The target was an NADH oxidase from a Flavobacteriales bacterium, possibly a single domain of it. Its site was largely helical, combining nonpolar side chains with lysines and arginine, and was bordered by polar loops.

Target sequence: MTAEELKNKIDKKSNIQIIDLREEYEFEDGSICNTNIPMGEVINRLHEINNKGEVVMFCKSGKRSKSMVFMLQKKFGLKHIQQLEGGYEAWCENN

Starting minibinder, 87 residues: QKLKLESTEEPQKDENGNYTLFILISRPKDSKRPSSYLVQITGPDEASVSAAAKKIIAALNKVDDPEDLDLESLPLAPGVEAELDVD

Predicted structure:
């Protein structure tokens, strides 16, 4: 999912869960969303991730979120999860 | 304690036709260090990637800090690449 697509979904008040995978200090400095699950905690907090509908995860550059989404889809069967392409950096460039 | 390791258990074919396996490395929260790291392993077949994963996991069990892992010194099969992903 691109930053532009995510912007559109937020503006239309689409039912989408947005998860910030960055560390707490990064989340507190500014985020797209109100939900922070640092990447190292995701596997222990899977119950906090919606099991249906749209879910998007992001990190700083998109590199780690791409890898995390791959693991969640392949190991845990969560096929509906996407990453934000270009991460928080791409979001900030478009907003 | 020791690092907590999670992986896809089996290499999966990616969109480019390569076999890929990720190892998620977690440790107790420490305000001075990242709580997690990722190792990406890519190779031409499942067996070579799985073998590389076993070597990397063994090496990770010998270090206190994932950043001290020397991936370049590990004897990986031809065409297999591994990268420690730090944000």
């Amino acid at each position: 999912m691109t930053a532009e697509e995510l912007k559109n979904k937020i503006d239309k008040k689409s039912n989408i869960q947005i998860i910030d995978l960055r560390e707490e200090y990064e989340f507190e400095d500014g985020s797209i969303c109100n939900t922070n699950i640092p990447m190292g905690e995701v596997i222990n907090r899977l119950h906090e991730i919606n099991n249906k509908g749209e879910v998007v995860m992001f990190c700083k550059s998109g590199k780690r979120s791409k890898s995390m989404v791959f693991m969640l889809q392949k190991k845990f069967g969560l096929k509906h999860i996407q990453q934000l392409e270009g991460g928080y950096e791409a979001w900030c460039e478009n907003n | 304690q020791k690092l907590k390791l999670e992986s896809t258990e089996e290499p999966q074919k990616d969109e480019n036709g390569n076999y890929t396996l990720f190892i998620l490395i977690s440790r107790p929260k420490d305000s001075k260090r990242p709580s997690s790291y990722l190792v990406q392993i890519t190779g031409p077949d499942e067996a070579s990637v799985s073998a590389a994963a076993k070597k990397i996991i063994a090496a990770l069990n010998k270090v206190d800090d994932p950043e001290d892992l020397d991936l370049e010194s590990l004897p990986l099969a031809p065409g297999v690449e591994a990268e420690l992903d730090v944000d």

All structures and outcomes here were model predictions, and none was tested experimentally. Each design added replacements to the reference, meaning the best binder so far, and was compared with it.

## Design 1

E9W, E15R and L38H together impaired predicted binding. Binder Leu38 had rested against target Met39, Arg64 and Ser67, Glu9 had touched target Lys75, and Glu15 had no steady partner. Polar histidine may have suited the methionine poorly, but no reliable pose emerged to check this.

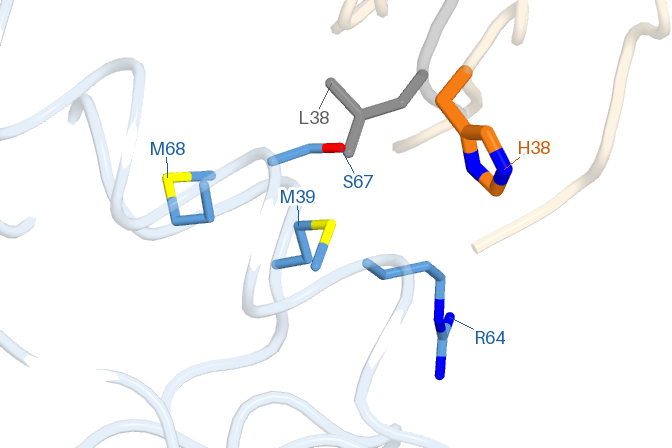
L38H near target Met39, Arg64, Ser67 and Met68, with the old side chain gray, the new one orange and the target's residues blue. The close-ups each come from a single predicted structure, whose polar contacts are dashed; the text follows the consensus of the predictions, so the two can differ.

## Design 2

The E9Q variant was no different from the reference in predicted binding. Glutamine lay against target Lys75 as glutamate had, suggesting that this contact needed no charge, although binder Asp87 lost its salt bridge to target Arg64. The reference stood.

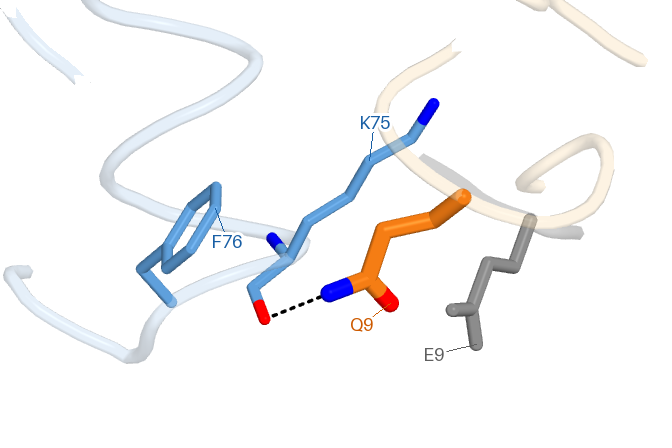
E9Q beside target Lys75 and Phe76.

## Design 3

The consequence of Q12K and L24E was weakened predicted binding. Binder Gln12 had met target Phe70 and Lys74, while Leu24 nestled against target Met39, Met68 and Met71. The variant could not be placed confidently, but a charge among methionines, or lysine beside lysine, could have been costly.

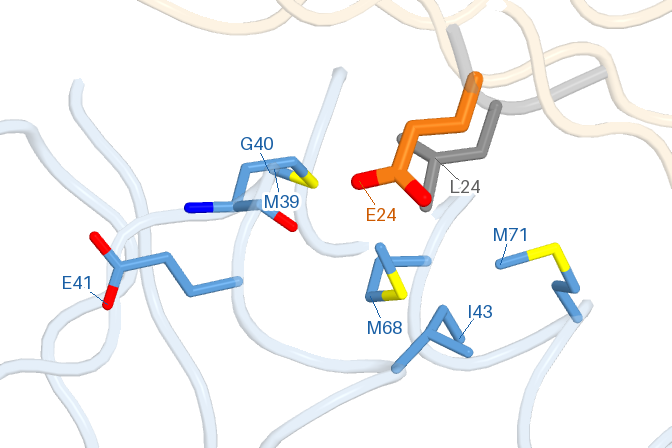
L24E with target Met39, Gly40, Glu41, Ile43, Met68 and Met71.

## Design 4

Benchmarked against the reference, K4M ranked about equally for predicted binding. Binder Lys4 had only grazed target Asn44, so there was probably little to lose. The variant's pose was uncertain, and it was not kept.

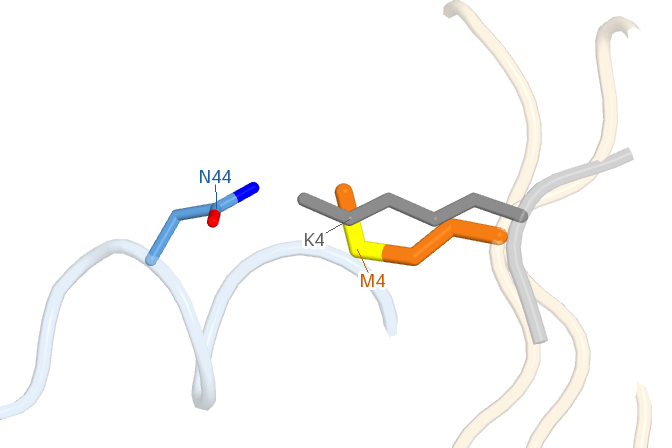
K4M near target Asn44.

## Design 5

Following E83P and D85K, the binder was expected to bind less tightly. Both acidic residues had contacted target Lys63, Glu83 through a salt bridge. Removing them and adding a positive charge plausibly hurt, as might proline in a strand, though no dependable pose was found.

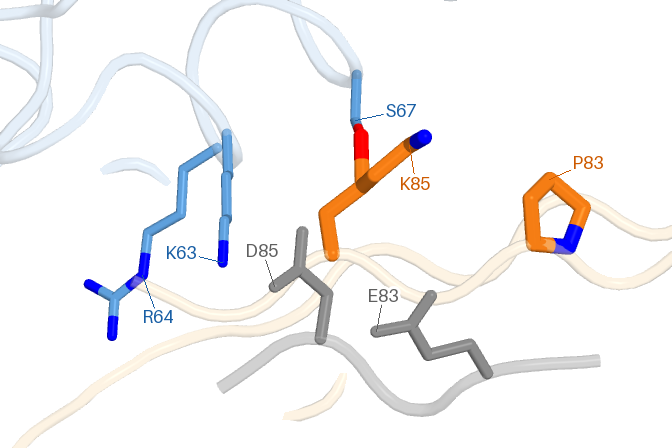
D85K and E83P near target Lys63, Arg64 and Ser67.

## Design 6

K4Y with S36H impaired predicted binding and left the pose unresolved. Binder Lys4 was peripheral, but Ser36 had fitted against target Met39 and hydrogen-bonded to Arg64 and the Gly40 backbone. Histidine may have been too bulky there.

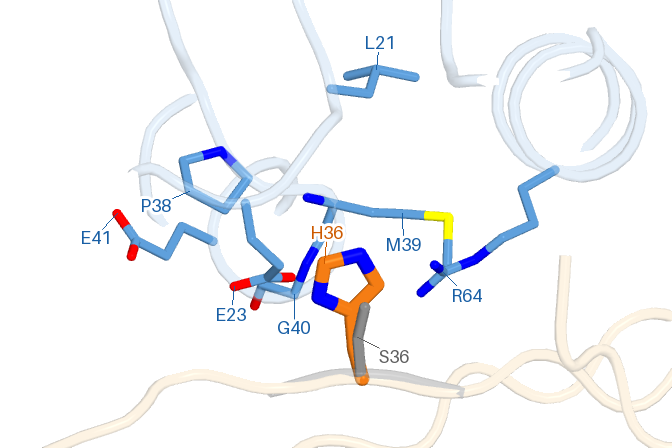
S36H laid onto the earlier pose, among target residues including Met39, Gly40 and Arg64.

## Design 7

The T20V, D85V variant was a stronger predicted binder and became the reference. Binder Val20 had less contact with target Phe70 than threonine had, while Val85 still leaned on target Lys63, perhaps favoring the nonpolar stem of that lysine. Binder Thr8 also reached target Phe70, and Asp87 reached target Ser61. Neither replacement could be credited alone.

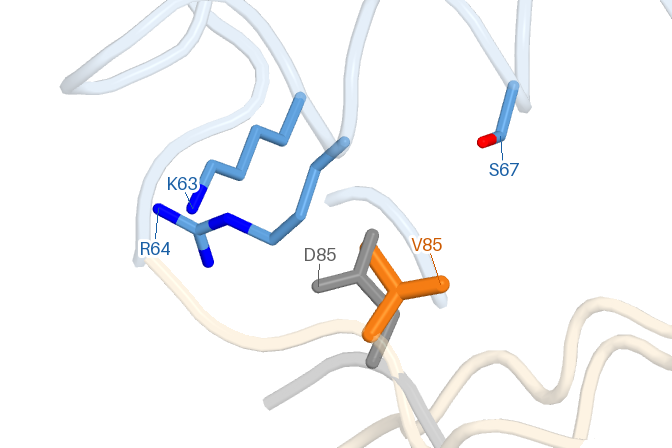
D85V beside target Lys63, Arg64 and Ser67.

## Design 8

K29Y, Y37W and V86W left predicted binding preserved. Binder Tyr29 traded lysine's salt bridge with target Glu24 for a hydrogen bond and packing. Trp37, like tyrosine, only brushed target Met39, and Trp86 gained a backbone hydrogen bond to target Arg64. Binder Asp87 lost packing against target Ser61 and Arg64, so gains and losses may have canceled. The reference stayed.

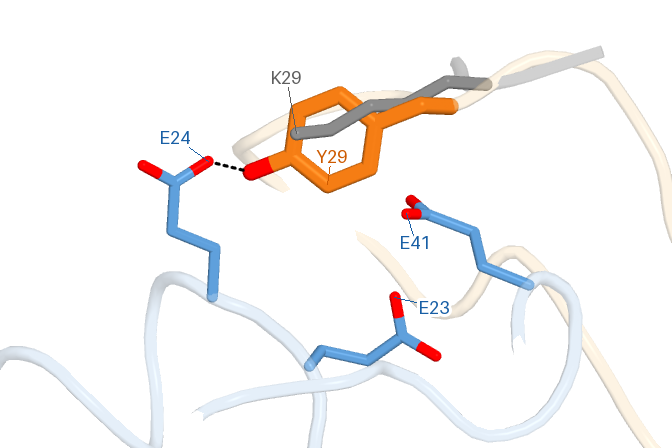
K29Y near target Glu23, Glu24 and Glu41.

## Design 9

Set against the reference, V20T with S26R ranked about equally for predicted binding. Binder Thr20 regained fuller contact with target Phe70 as Thr8 lost it. Arg26 lay against target Gly40 and hydrogen-bonded to its backbone, where serine had by now made only slight contact. The added contacts brought no evident benefit, and neither replacement was kept.

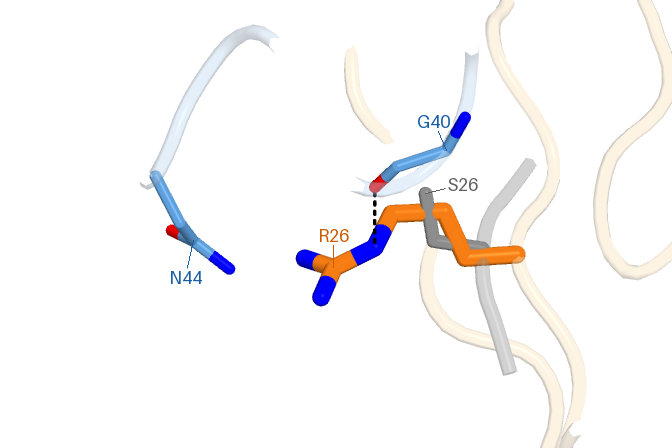
S26R near target Gly40 and Asn44.

## Design 10

After S35E, S36G and D87P, the binder was expected to bind less tightly, and its placement was uncertain. Binder Ser35 had hydrogen-bonded to target Glu23, which glutamate might repel, and glycine left no side chain to meet target Met39. Proline removed the carboxylate with which binder Asp87 had engaged target Ser61 and Arg64. Any of these could have contributed.

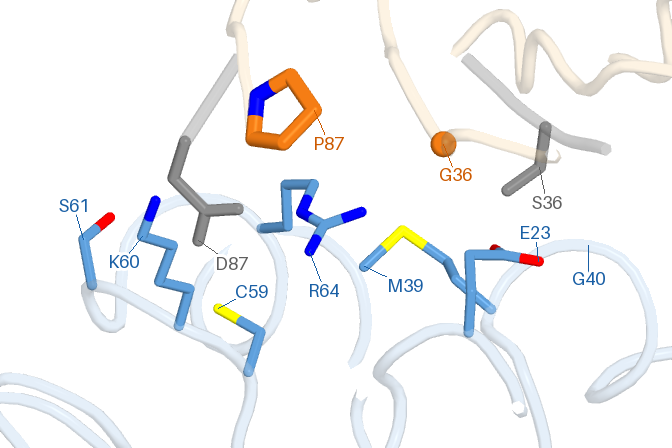
D87P and S36G with target residues including Glu23, Met39, Ser61 and Arg64.

## Design 11

S36I with D87W impaired predicted binding. Isoleucine may have crowded the spot by target Met39 and Gly40 that binder Ser36 had occupied, and tryptophan could not reproduce the salt bridge to target Arg64. Without a trustworthy pose, both explanations remained conjecture.

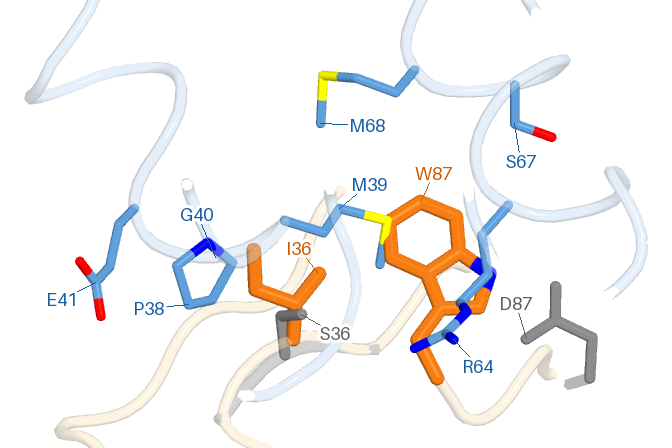
D87W and S36I laid onto the earlier pose, near target residues including Met39, Gly40 and Arg64.

## Design 12

The V20L, L24F, D87A variant was a weaker predicted binder, with no convincing pose. The first two replacements enlarged side chains facing target Phe70 and the methionines, respectively. Alanine gave up aspartate's polar bonds to target Ser61 and Arg64. Crowding, lost bonds or both could have been responsible.

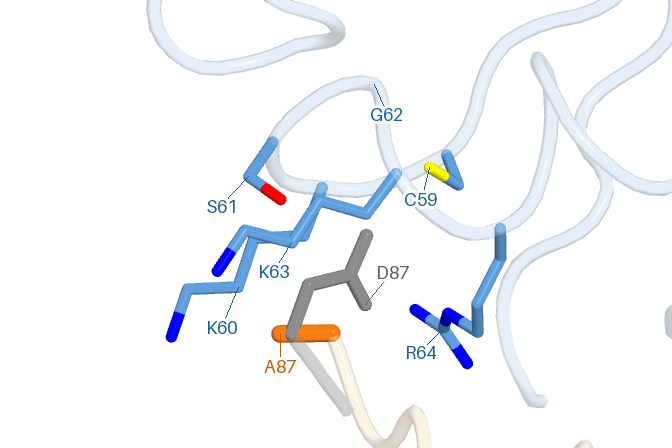
D87A beside target Cys59 through Arg64.

## Design 13

The consequence of F22L was strengthened predicted binding, making this the reference. Binder Leu22 kept phenylalanine's contacts with target Ser67 and Phe70 and added Met71, suggesting that a smaller, branched side chain fitted this helix face better. Binder Val20 settled against target Phe70 as Thr8 left it, and binder Gln40 hydrogen-bonded to target Ser67.

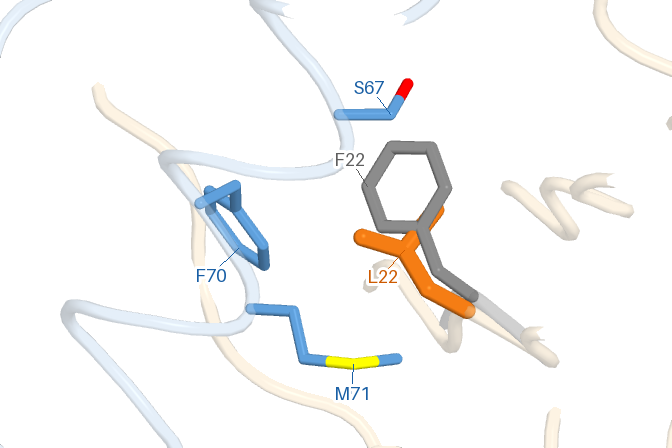
F22L against target Ser67, Phe70 and Met71.

## Design 14

Compared with the reference, the S36A, L38F, S48D variant ranked higher for predicted binding and replaced it. Binder Leu38 had touched target Met39 and Arg64, whereas Phe38 spanned Met39, Ser67, Met68 and Met71. Aromatic rings sit well against methionines, so this was a plausible, though unisolated, source of the gain.

Binder Ala36 retained target Met39 but lost serine's hydrogen bond to the Gly40 backbone, while position 48 remained without a steady partner. Elsewhere, binder Leu24 lost target Met39, and Lys29 gained a salt bridge to target Glu41.

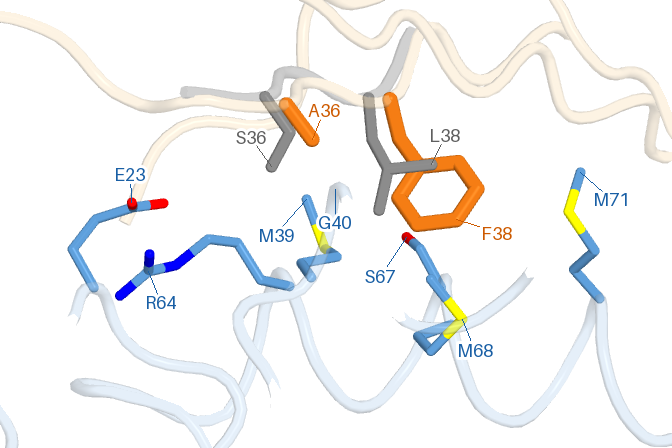
L38F and S36A with target residues including Met39, Gly40, Ser67, Met68 and Met71.

## Design 15

Following K13R and D87Y, the binder was expected to bind far less tightly. Binder position 13 stayed marginal near target Lys74. Asp87 had hydrogen-bonded to target Lys60 and Ser61 and formed a salt bridge with Arg64, but tyrosine merely skimmed that region. Losing this polar anchor was the likelier cause.

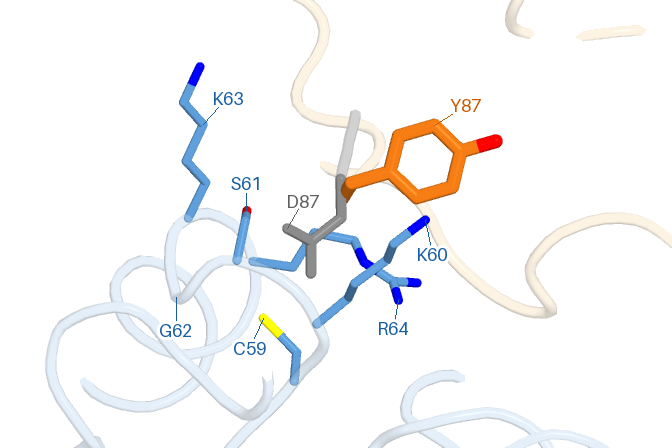
D87Y beside target Cys59 through Arg64.

## Design 16

L22H with L24K severely impaired predicted binding, and no reliable pose remained. The binder's leucines had together covered target Ser67, Met68, Phe70 and Met71. Polar and charged side chains probably could not repay the cost of shedding water against this mostly nonpolar surface.

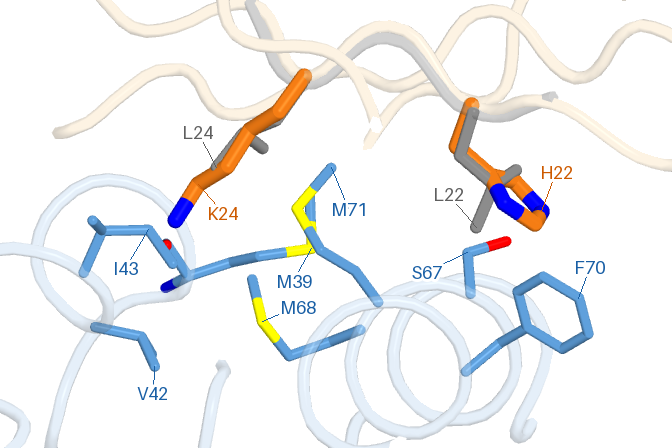
L22H and L24K laid onto the earlier pose, near target residues including Met68, Phe70 and Met71.

## Design 17

The E6R, E9Q, P34L variant was a weaker predicted binder. Both binder glutamates had by now formed salt bridges with target Lys75. In a shifted pose, Arg6 hydrogen-bonded to target Asn44, Gln9 only grazed Lys75, and Leu34 made a backbone hydrogen bond to target Tyr25. Binder Glu10 took up Lys75, but Leu22 lost target Phe70 and Leu24 lost Met71. Since E9Q alone had been tolerated earlier, the charge reversal at position 6 was a reasonable suspect.

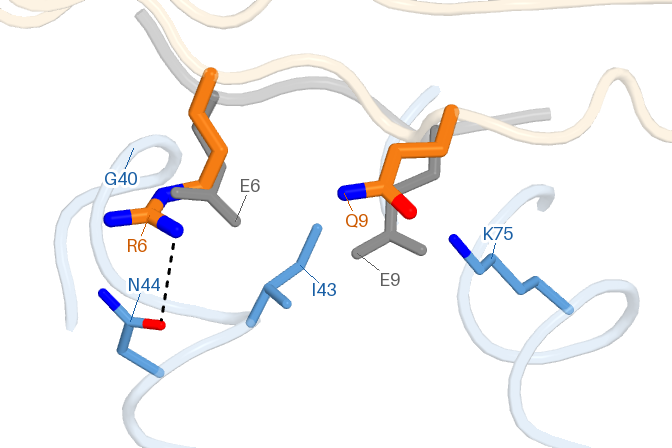
E6R and E9Q near target Gly40, Ile43, Asn44 and Lys75, with the old binder laid onto the new pose.

## Design 18

The consequence of L24P was greatly weakened predicted binding. Binder Leu24 had contacted target Met68 and Met71, whereas proline met Met39 and Gly40 in a shifted pose. Binder Glu6 and Ser7 also lost their bonds to target Lys75. Proline lacks leucine's reach and a backbone hydrogen-bond donor, so it probably disturbed both the packing and the strand.

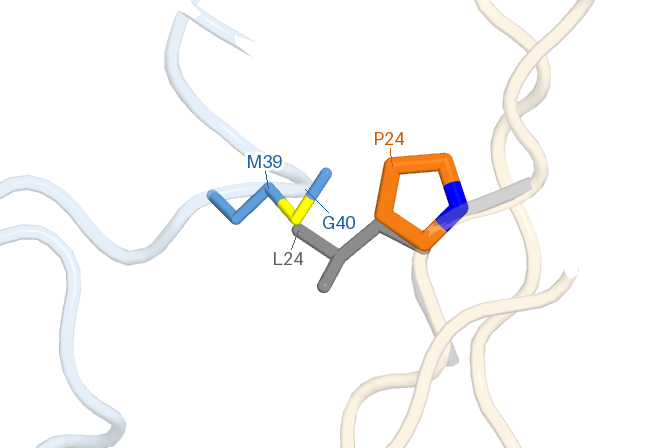
L24P near target Met39 and Gly40, with the old binder laid onto the new pose.

## Design 19

Benchmarked against the reference, P34R with P44K ranked higher for predicted binding and was kept. Binder Pro34 had brushed target Glu23, while Arg34 sat near the like-charged target Arg64. Position 44 had no steady contact before or after. Binder Glu6 and Leu24 gained target Ile43, and Leu24 regained Met39, though Asp87 lost target Cys59 and Lys60. The new side chains' own contacts did not explain the improvement.

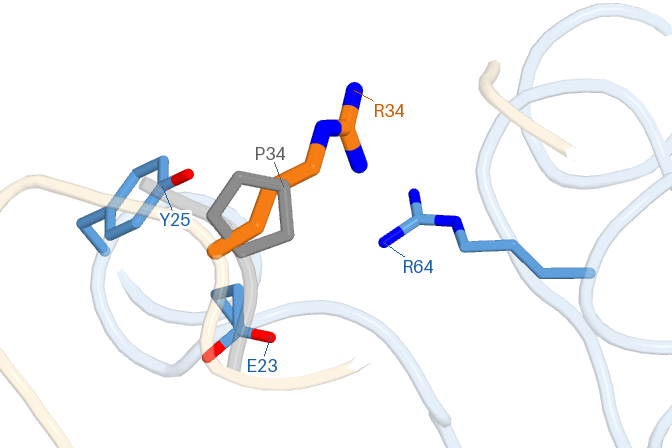
P34R near target Glu23, Tyr25 and Arg64.

## What the target wanted

Design 19 was the best overall, carrying T20V, F22L, P34R, S36A, L38F, P44K, S48D and D85V. Its predicted binding was far better than the starting binder's, and its modelled interface was confident.

Final sequence: QKLKLESTEEPQKDENGNYVLLILISRPKDSKRRSAYFVQITGKDEADVSAAAKKIIAALNKVDDPEDLDLESLPLAPGVEAELVVD

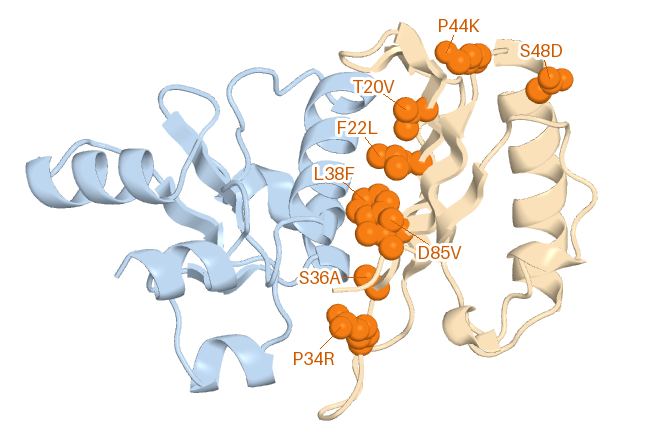
The final complex, with the target pale blue, the binder pale orange and side chains that differ from the start as orange spheres.

The predictions favored a nonpolar center, with binder Leu22, Leu24 and Phe38 covering target Met39, Ile43, Met68, Phe70 and Met71. Single replacements supported leucine over phenylalanine at 22 and over proline at 24. Evidence from combined replacements pointed to a small residue at binder position 36, and valine was accommodated at 20 and 85.

Around that center, they favored acidic binder residues facing basic target ones: Glu6 at Lys75, and Asp87 at Arg64 and neighboring Ser61. Backbone hydrogen bonding from binder Ser7 to target Lys75 and contacts from Ser35 to target Glu23 completed the rim. The changes to avoid were proline at 24 and, less certainly because they came in combination, polar or charged residues in the center, bulk at 36, a positive charge at 6 and any loss of aspartate at 87.